Target, an antibiotic biosynthesis monooxygenase from Nitrososphaerota (possibly a single domain of it): MFVMIADIQLKEGVEDDFKNWFAESNKVLCNFPGFISRKFLKSSDGTYRILVEHESKETFIKMHQSPEHEKVHPTGHSFMSADPQRKTYEVAAE

Starting nanobody: QVQLQESGGGLVQPGGSLRLSCSASGSISGLYYVGWYRQALGKQRELVANIYRLGGIYYIDSVKGRFTISRDNAKNMVYLQMNSLKPEDTAVYFCNAYQLIDLDNFQYARYWGQGTQVTVSS

Structure prediction before any mutation:
């Protein structure tokens, strides 16, 4: 199982618009083979993350490089104040 | 590495037009996206327009309908046609590329040109 965590920063005042976009983008991205979950997370201190789970790195890459991802990604990027910082993980224990 | 060189900046009156060009040292067809940012005096650099690898295009609201981004993959060129220019469009315009350089770790590199000055004044 493949996990990607992205630390993101949002522009001032756009959190609700970003949540709406995130929910709509999930409707598209959840149809890809290997999709498990995609969640927008807010910490108690107000920092934001996106958590993505896929069956494999290969299935995630296919989704990430797809025409469908390109259609939704520009709008999501427009809400951000900095480039996402990404890390990838394999599940070590459950 | 991608090296980027802008041209086409200059002084223009309000309502005028300019066409910016960006020459890339390598293929642009495989870049995650390529496009334009701008920085006005005393402001942070802001995104203006991007073209994504498969042809997705984004513009900030303040330039929609006035600016057109395009590319020529065969020539490794990116263009910004700027029409109906306003004083608030005055800035240094930077060509920009965003490339996936490590597929295993999803690491990206961002490359900048040196910038070209656009001045819109009466």
């Amino acid at each position: 199982m493949f996990v990607m965590i992205a630390d993101i920063q949002l522009k001032e005042g756009v959190e609700d618009d970003f949540k709406n976009w995130f929910a709509e983008s999930n409707k598209v991205l959840c149809n890809f083979p290997g999709f498990i979950s995609r969640k927008f997370l807010k910490s108690s201190d107000g920092t934001y993350r996106i958590l993505v789970e896929h069956e494999s790195k290969e299935t995630f890459i296919k989704m990430h490089q797809s025409p469908e991802h390109e259609k939704v990604h520009p709008t999501g990027h427009s809400f951000m104040s900095a480039d996402p910082q990404r890390k990838t993980y394999e599940v070590a224990a459950e | 590495q991608v090296q980027l060189q802008e041209s086409g900046g200059g002084l223009v009156q309000p309502g005028g037009s300019l066409r910016l060009s960006c020459s890339a040292s390598g293929s642009i067809s495989g870049l995650y996206y390529v496009g334009w940012y701008r920085q006005a005096l005393g402001k942070q650099r802001e995104l203006v327009a991007n073209i994504y690898r498969l042809g997705g295009i984004y513009y900030i609201d303040s330039v929609k309908g006035r600016f057109t981004i395009s590319r020529d993959n065969a020539k490794n060129m990116v263009y910004l046609q700027m029409n109906s220019l306003k004083p608030e469009d005055t800035a240094v315009y930077f060509c920009n590329a965003y490339q996936l350089i490590d597929l295993d770790n999803f690491q990206y590199a961002r490359y900048w040109g040196q910038g070209t000055q656009v001045t819109v004044s009466s």

The site is a largely helical face of the target, from Lys57 to Ser78, together with Asp83 to Thr88 in a loop and strand. The binder's CDR2 sits around target Glu70 and Pro74, CDR1 touches His73, and CDR3 reaches Lys57, Asp83, Arg86 and a patch around Phe60. Numbering is sequential along each chain and follows no antibody scheme. All structures and effects here are computed, and none is measured by experiment. Each round is compared with the baseline, the best design up to that point.

Round 1 assesses p.Leu100Ile; the binder is predicted to fall far below the baseline. Binder Leu100, in CDR3, only grazes target Gln65, yet its isomer cannot be placed on the target with confidence. So faint a contact does not explain the loss, though branching nearer the backbone might disturb the loop.

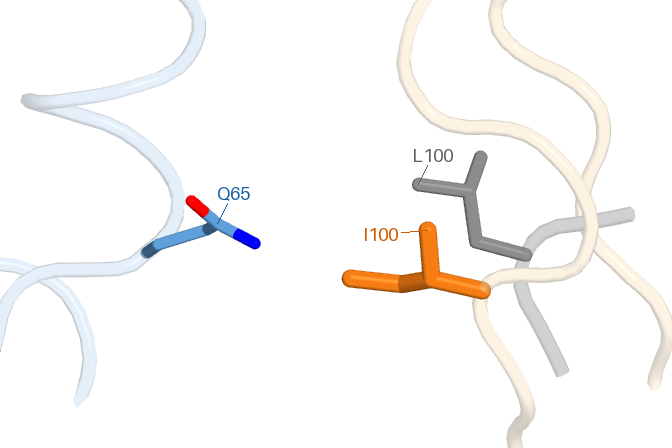
The p.Leu100Ile change beside Gln65, with the old side chain gray, the new one orange and target residues blue. Each close-up shows one of several predicted models, with close polar atoms joined by dashes; the discussion ignores those that don't recur across predictions.

Taken alone, the p.Asp104Ser variant of round 2 is expected to bind far less tightly than the baseline. Asp104, in CDR3, forms a salt bridge and a backbone hydrogen bond with target Lys57. Serine is polar but has no charge to pair with the lysine, which may be why no reliable complex emerges.

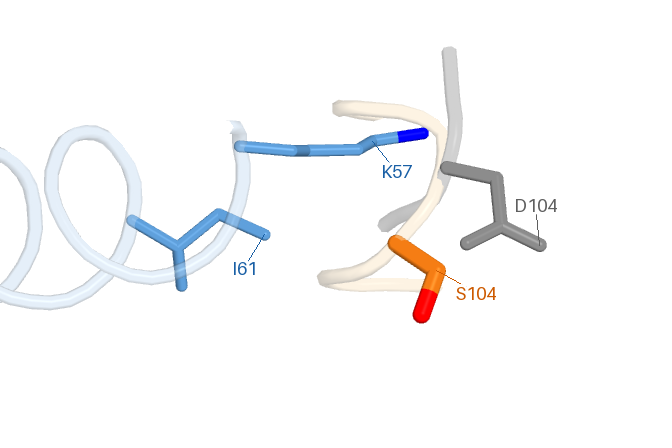
The p.Asp104Ser change with target Lys57 and Ile61.

In round 3, p.Asp104Gln is predicted to weaken binding. Glutamine offers more reach and an amide able to hydrogen bond, but it is also neutral, and its binding geometry is uncertain. Polarity alone does not appear to replace the salt bridge to target Lys57.

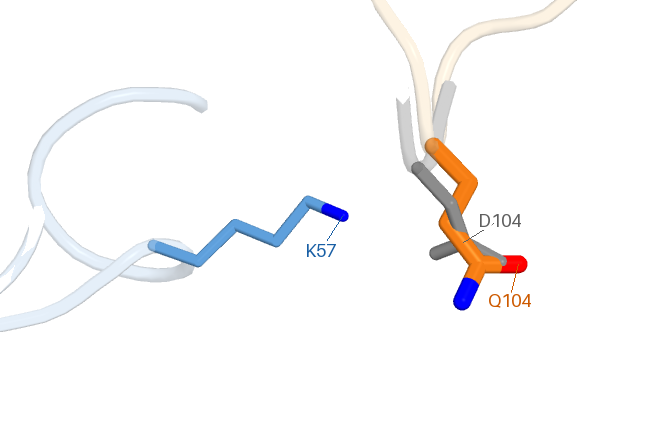
The p.Asp104Gln change with target Lys57.

Following p.Gly55Leu in round 4, the target is expected to be bound far worse than by the baseline. Gly55 lies in CDR2, where its backbone hydrogen bonds to target Glu70. Leucine gives no dependable placement, perhaps because a large side chain crowds the loop or alters its shape.

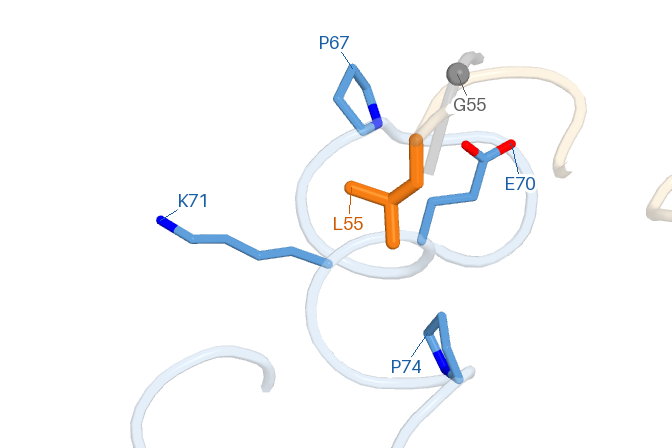
The p.Gly55Leu change with target Pro67, Glu70, Lys71 and Pro74.

Round 5 assesses p.Gly56Ala; the binder is predicted to outperform the baseline. Gly56 hardly meets target Glu70, whereas Ala56 rests against it and adds a backbone hydrogen bond. A methyl group plausibly steadies CDR2 while supplying a little contact surface. Elsewhere, binder Phe106 picks up target Met4. Ala56 enters the baseline.

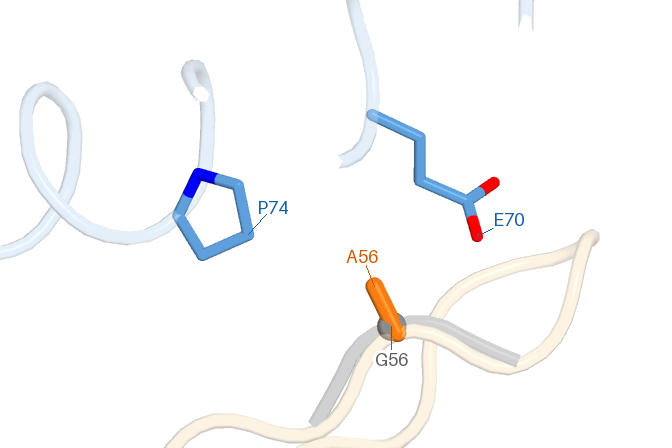
The p.Gly56Ala change with target Glu70 and Pro74.

On its own, p.Asp104Leu in round 6 is expected to bind far less tightly than the baseline. A hydrocarbon side chain replaces the carboxylate facing target Lys57, and the complex is no longer well defined. Serine, glutamine and leucine differ in size and polarity, so their shared lack of negative charge is the likeliest problem.

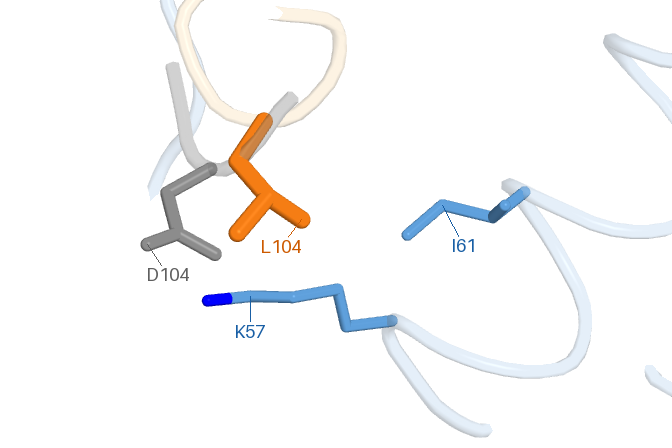
The p.Asp104Leu change with target Lys57 and Ile61.

In round 7, p.Tyr58Phe together with p.Phe106Trp is predicted to weaken binding sharply. Tyr58, in CDR2, lies against target Pro74 and Ser78. Phe106, in CDR3, nestles among target Phe2, Met4, Phe60, Ile61, His64 and Thr88. The variant has no trustworthy placement. Tryptophan may be too large for that patch, but the paired changes cannot be separated here.

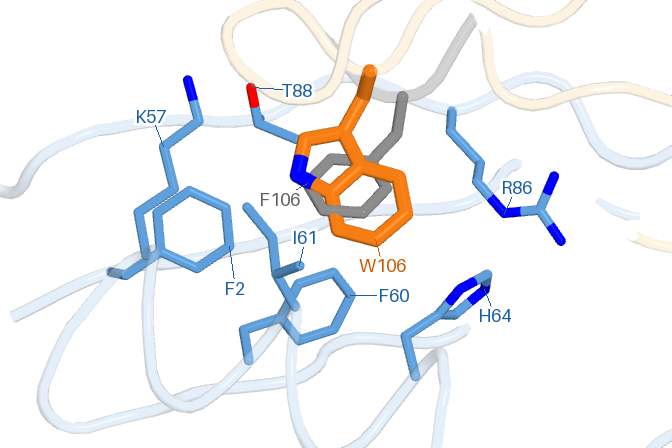
The p.Phe106Trp change with target Phe2, Phe60, Ile61, His64 and Thr88.

Following p.Phe106Met in round 8, the target is expected to be bound better than by the baseline. Met106 keeps target Phe60, His64 and Thr88, gives up Phe2, Met4 and Ile61, and reaches Arg86. Binder Asp104 also loses its backbone hydrogen bond to Lys57. The gain thus seems to come from fit, with a flexible, unbranched side chain settling more easily than a rigid ring. Met106 is carried forward.

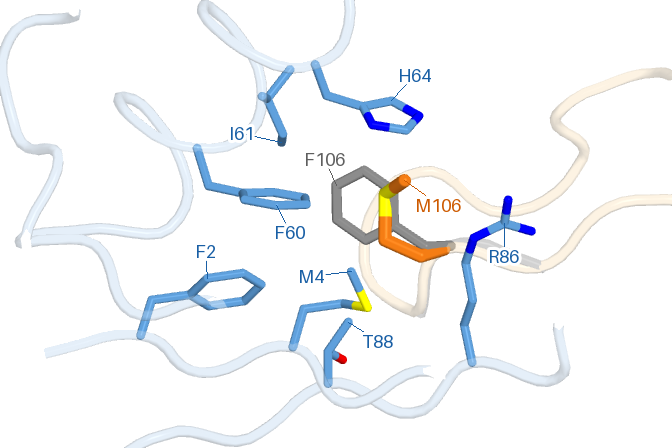
The p.Phe106Met change with target Phe60, Ile61, His64, Arg86 and Thr88.

Round 9 assesses p.Leu54Lys with p.Asn105Asp; the binder is predicted to underperform the baseline by a wide margin. Leu54, in CDR2, covers target Pro67 and Glu70 and bonds to the latter through its backbone. Asn105, in CDR3, only brushes Arg86 and Thr88. Each new charge looks complementary to a nearby target residue, yet no convincing complex forms. Losing the leucine's hydrophobic contact could contribute, although either change may be responsible.

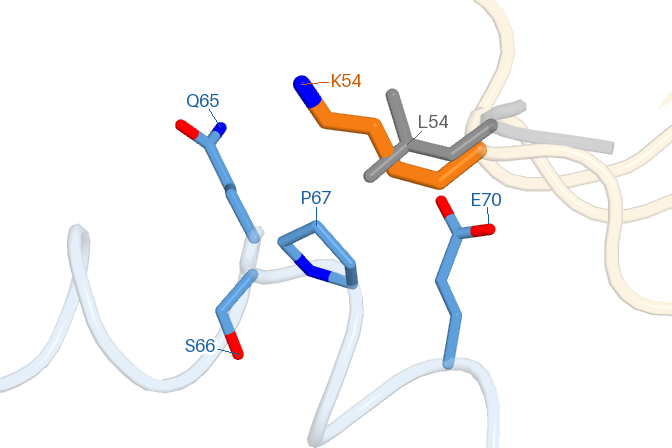
The p.Leu54Lys change with target Gln65, Ser66, Pro67 and Glu70.

Taken together, p.Gly55Met and p.Leu100Phe in round 10 are expected to bind far less tightly than the baseline. Phe100 gains contact with target His64 and Gln65, but Met55 scarcely reaches Glu70, and the backbone hydrogen bonds to Glu70 from binder positions 53, 55 and 56 disappear. Binder Tyr32 moves its hydrogen bond from target His73 to His69, while Tyr52 bonds to His73. The new contacts apparently cannot make up for a loosened CDR2.

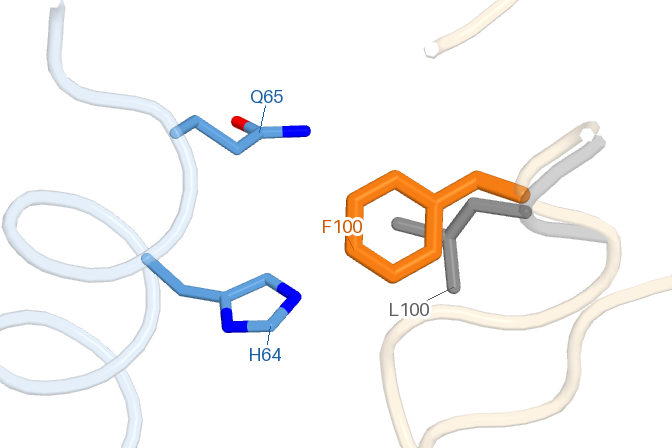
The p.Leu100Phe change with target His64 and Gln65.

In round 11, p.Ala56Gly combined with p.Met106Ile is predicted to weaken binding greatly. Ile106 retains the methionine's partners and adds target Ile61, while Gly56 makes no lasting contact. Binder Arg53 and Gly55 lose their backbone bonds to Glu70, and Tyr58 leaves Ser78. Binder Tyr32 gains a hydrogen bond to target His69, and Tyr33 and Tyr98 engage His77. Again CDR2 slips, though neither change can be singled out.

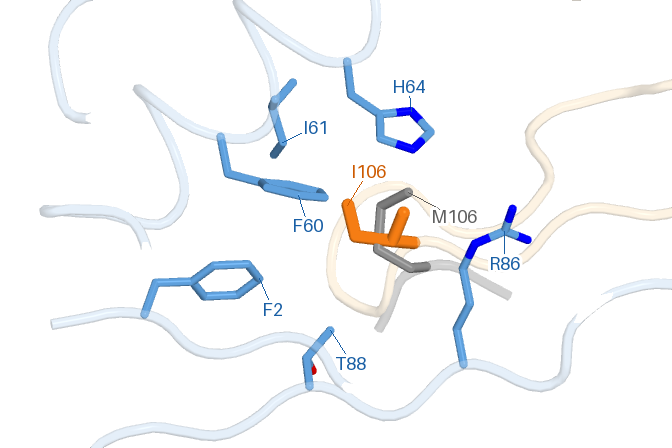
The p.Met106Ile change with target Phe60, Ile61, His64, Arg86 and Thr88.

Following p.Ala56Pro and p.Tyr108Glu in round 12, the target is expected to be bound far worse than by the baseline. Proline lacks the backbone NH that Ala56 can offer target Glu70. Glutamate removes the CDR3 tyrosine that hydrogen bonds to target His64 and leans on Arg86. Either loss could account for the variant's uncertain placement.

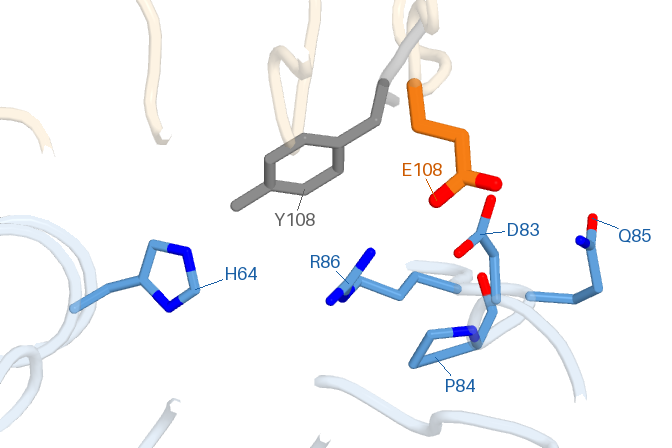
The p.Tyr108Glu change, with the variant overlaid on the earlier design's pose, near target His64, Asp83 and Arg86.

Round 13 assesses p.Tyr33Phe with p.Tyr58Phe; the binder is predicted to outperform the baseline. In CDR1, Phe33 settles against target His77, which the tyrosine only skimmed. Phe58 keeps Pro74 and Ser78 and adds Thr75, while binder Tyr32 loses its hydrogen bond to His73. Removing the hydroxyls may let the rings lie closer to the helix, but the credit belongs to the pair, and both join the baseline. Phe58 is tolerated here, which points suspicion toward the tryptophan in round 7.

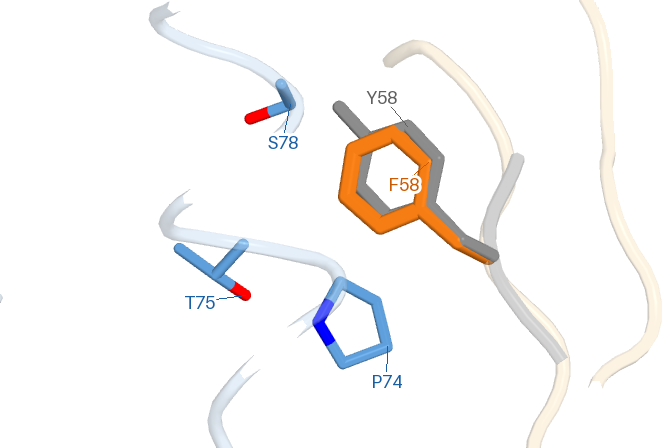
The p.Tyr58Phe change with target Pro74, Thr75 and Ser78.

Taken alone, the p.Ala56Gly variant of round 14 is expected to bind less tightly than the baseline. Glycine keeps the backbone hydrogen bond to target Glu70 this time but no longer packs against it. This agrees with round 5 and suggests that the methyl group itself is useful.

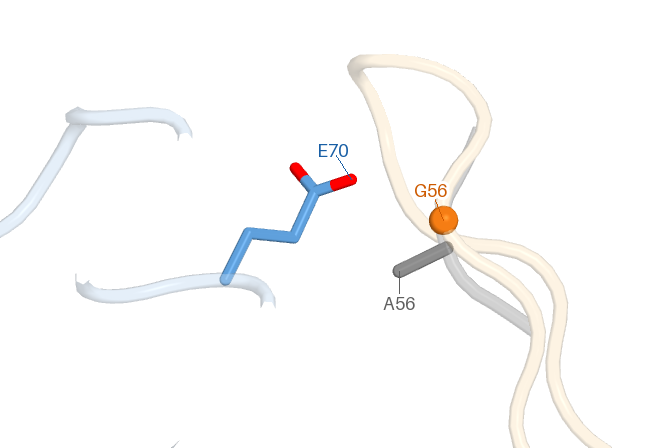
The p.Ala56Gly change with target Glu70.

In round 15, p.Tyr52Lys is predicted to weaken binding markedly. Lysine touches the same target residues as the CDR2 tyrosine, Glu70 and Pro74, but forms no salt bridge with the glutamate. Binder Tyr32 even gains contact with His64 and a hydrogen bond to His73, and Tyr98 meets His77. The contacts do not explain the drop, though a thin chain may be a poor substitute for a broad ring.

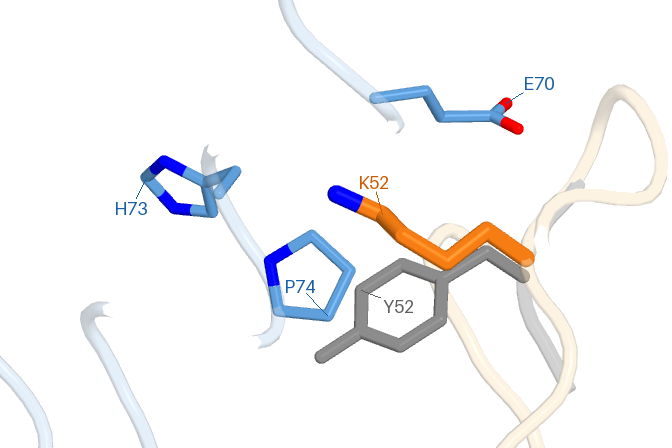
The p.Tyr52Lys change with target Glu70, His73 and Pro74.

Following p.Gly55Asp and p.Leu100Ser in round 16, the target is expected to be bound worse than by the baseline. Asp55 preserves the backbone bond to target Glu70 but brings a like charge near it, and Ser100 has no consistent contact. CDR3 rearranges: Leu103 meets target Gln65, Asp104 packs against Lys57, and Asn105 hydrogen bonds to Thr88 as Asp104 loses its backbone bond there. Charge repulsion and a reshaped loop are both possible causes.

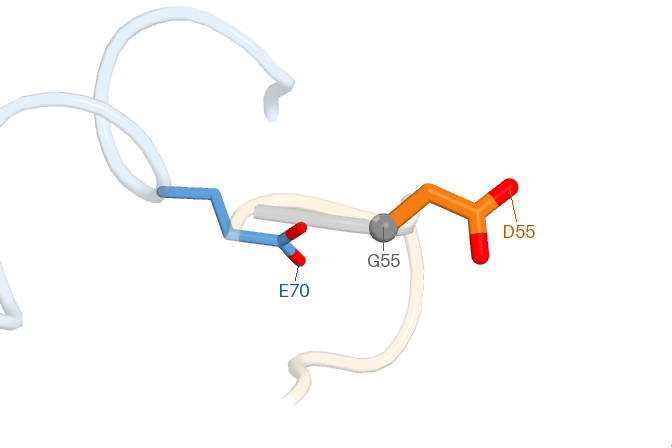
The p.Gly55Asp change with target Glu70.

Round 17 assesses p.Tyr52Asp; the binder is predicted to fall far short of the baseline. Aspartate replaces the ring lying on target Glu70 and Pro74 with a short acid, and no credible complex results. Repulsion from Glu70 may contribute, but since lysine also fares badly, loss of the aromatic surface is the simpler inference.

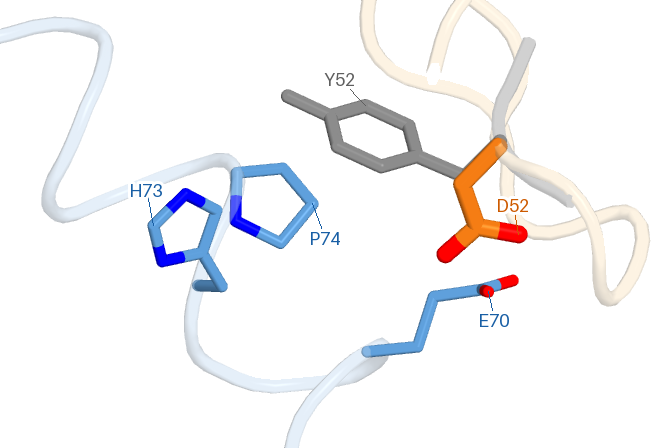
The p.Tyr52Asp change, with the variant overlaid on the earlier design's pose, near target Glu70, His73 and Pro74.

By itself, p.Arg53Lys in round 18 is expected to bind about as tightly as the baseline. Arg53, in CDR2, hydrogen bonds to the backbone of target Gln65, whereas Lys53 bonds through its own backbone to Glu70. The charge is conserved and the exchange appears roughly even. The baseline keeps arginine.

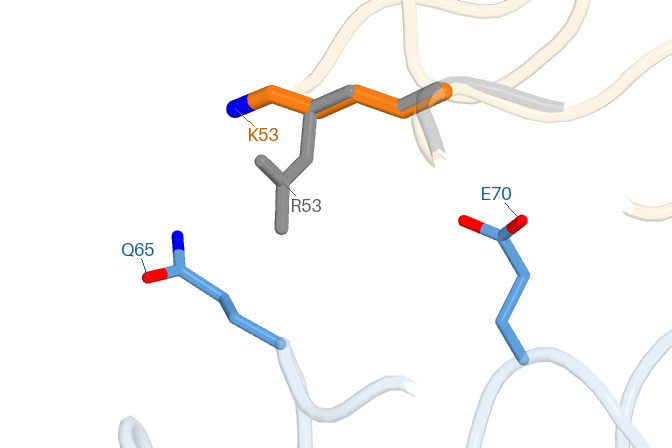
The p.Arg53Lys change with target Gln65 and Glu70.

The best design overall is that of round 13, carrying p.Tyr33Phe, p.Gly56Ala, p.Tyr58Phe and p.Phe106Met. It is predicted to bind far better than the starting nanobody, with moderate confidence in the modelled interface.

Final sequence: QVQLQESGGGLVQPGGSLRLSCSASGSISGLYFVGWYRQALGKQRELVANIYRLGAIFYIDSVKGRFTISRDNAKNMVYLQMNSLKPEDTAVYFCNAYQLIDLDNMQYARYWGQGTQVTVSS

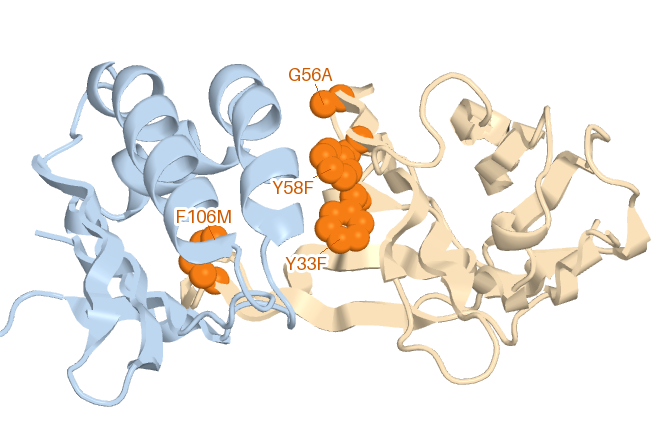
The whole final complex, with the target pale blue, the binder pale orange and side chains that differ from the start as orange spheres.

For this target, the predictions favor a CDR2 whose backbone at positions 54 to 56 hydrogen bonds to target Glu70, with glycine at 55 and alanine at 56. Around it they favor an aromatic ring at binder position 52 against target Pro74, leucine retained at 54 over Pro67, and the phenylalanine pair at 33 and 58 along the helix from Pro74 to Ser78. Position 53 accepts arginine or lysine.

In CDR3, they favor aspartate at 104 opposite target Lys57 and a flexible, hydrophobic methionine at 106 against Phe60, His64, Arg86 and Thr88. The best design also retains Tyr108 at target His64 and Arg86, Gln107 bonded to the Arg86 backbone, and Arg110 paired with Asp83, though none is varied alone. Leu100 seems worth keeping despite its slight contact. The predictions argue against neutral residues at 104, charged ones at 52, bulk at 55, and extra contacts gained at the expense of the CDR2 hold on Glu70.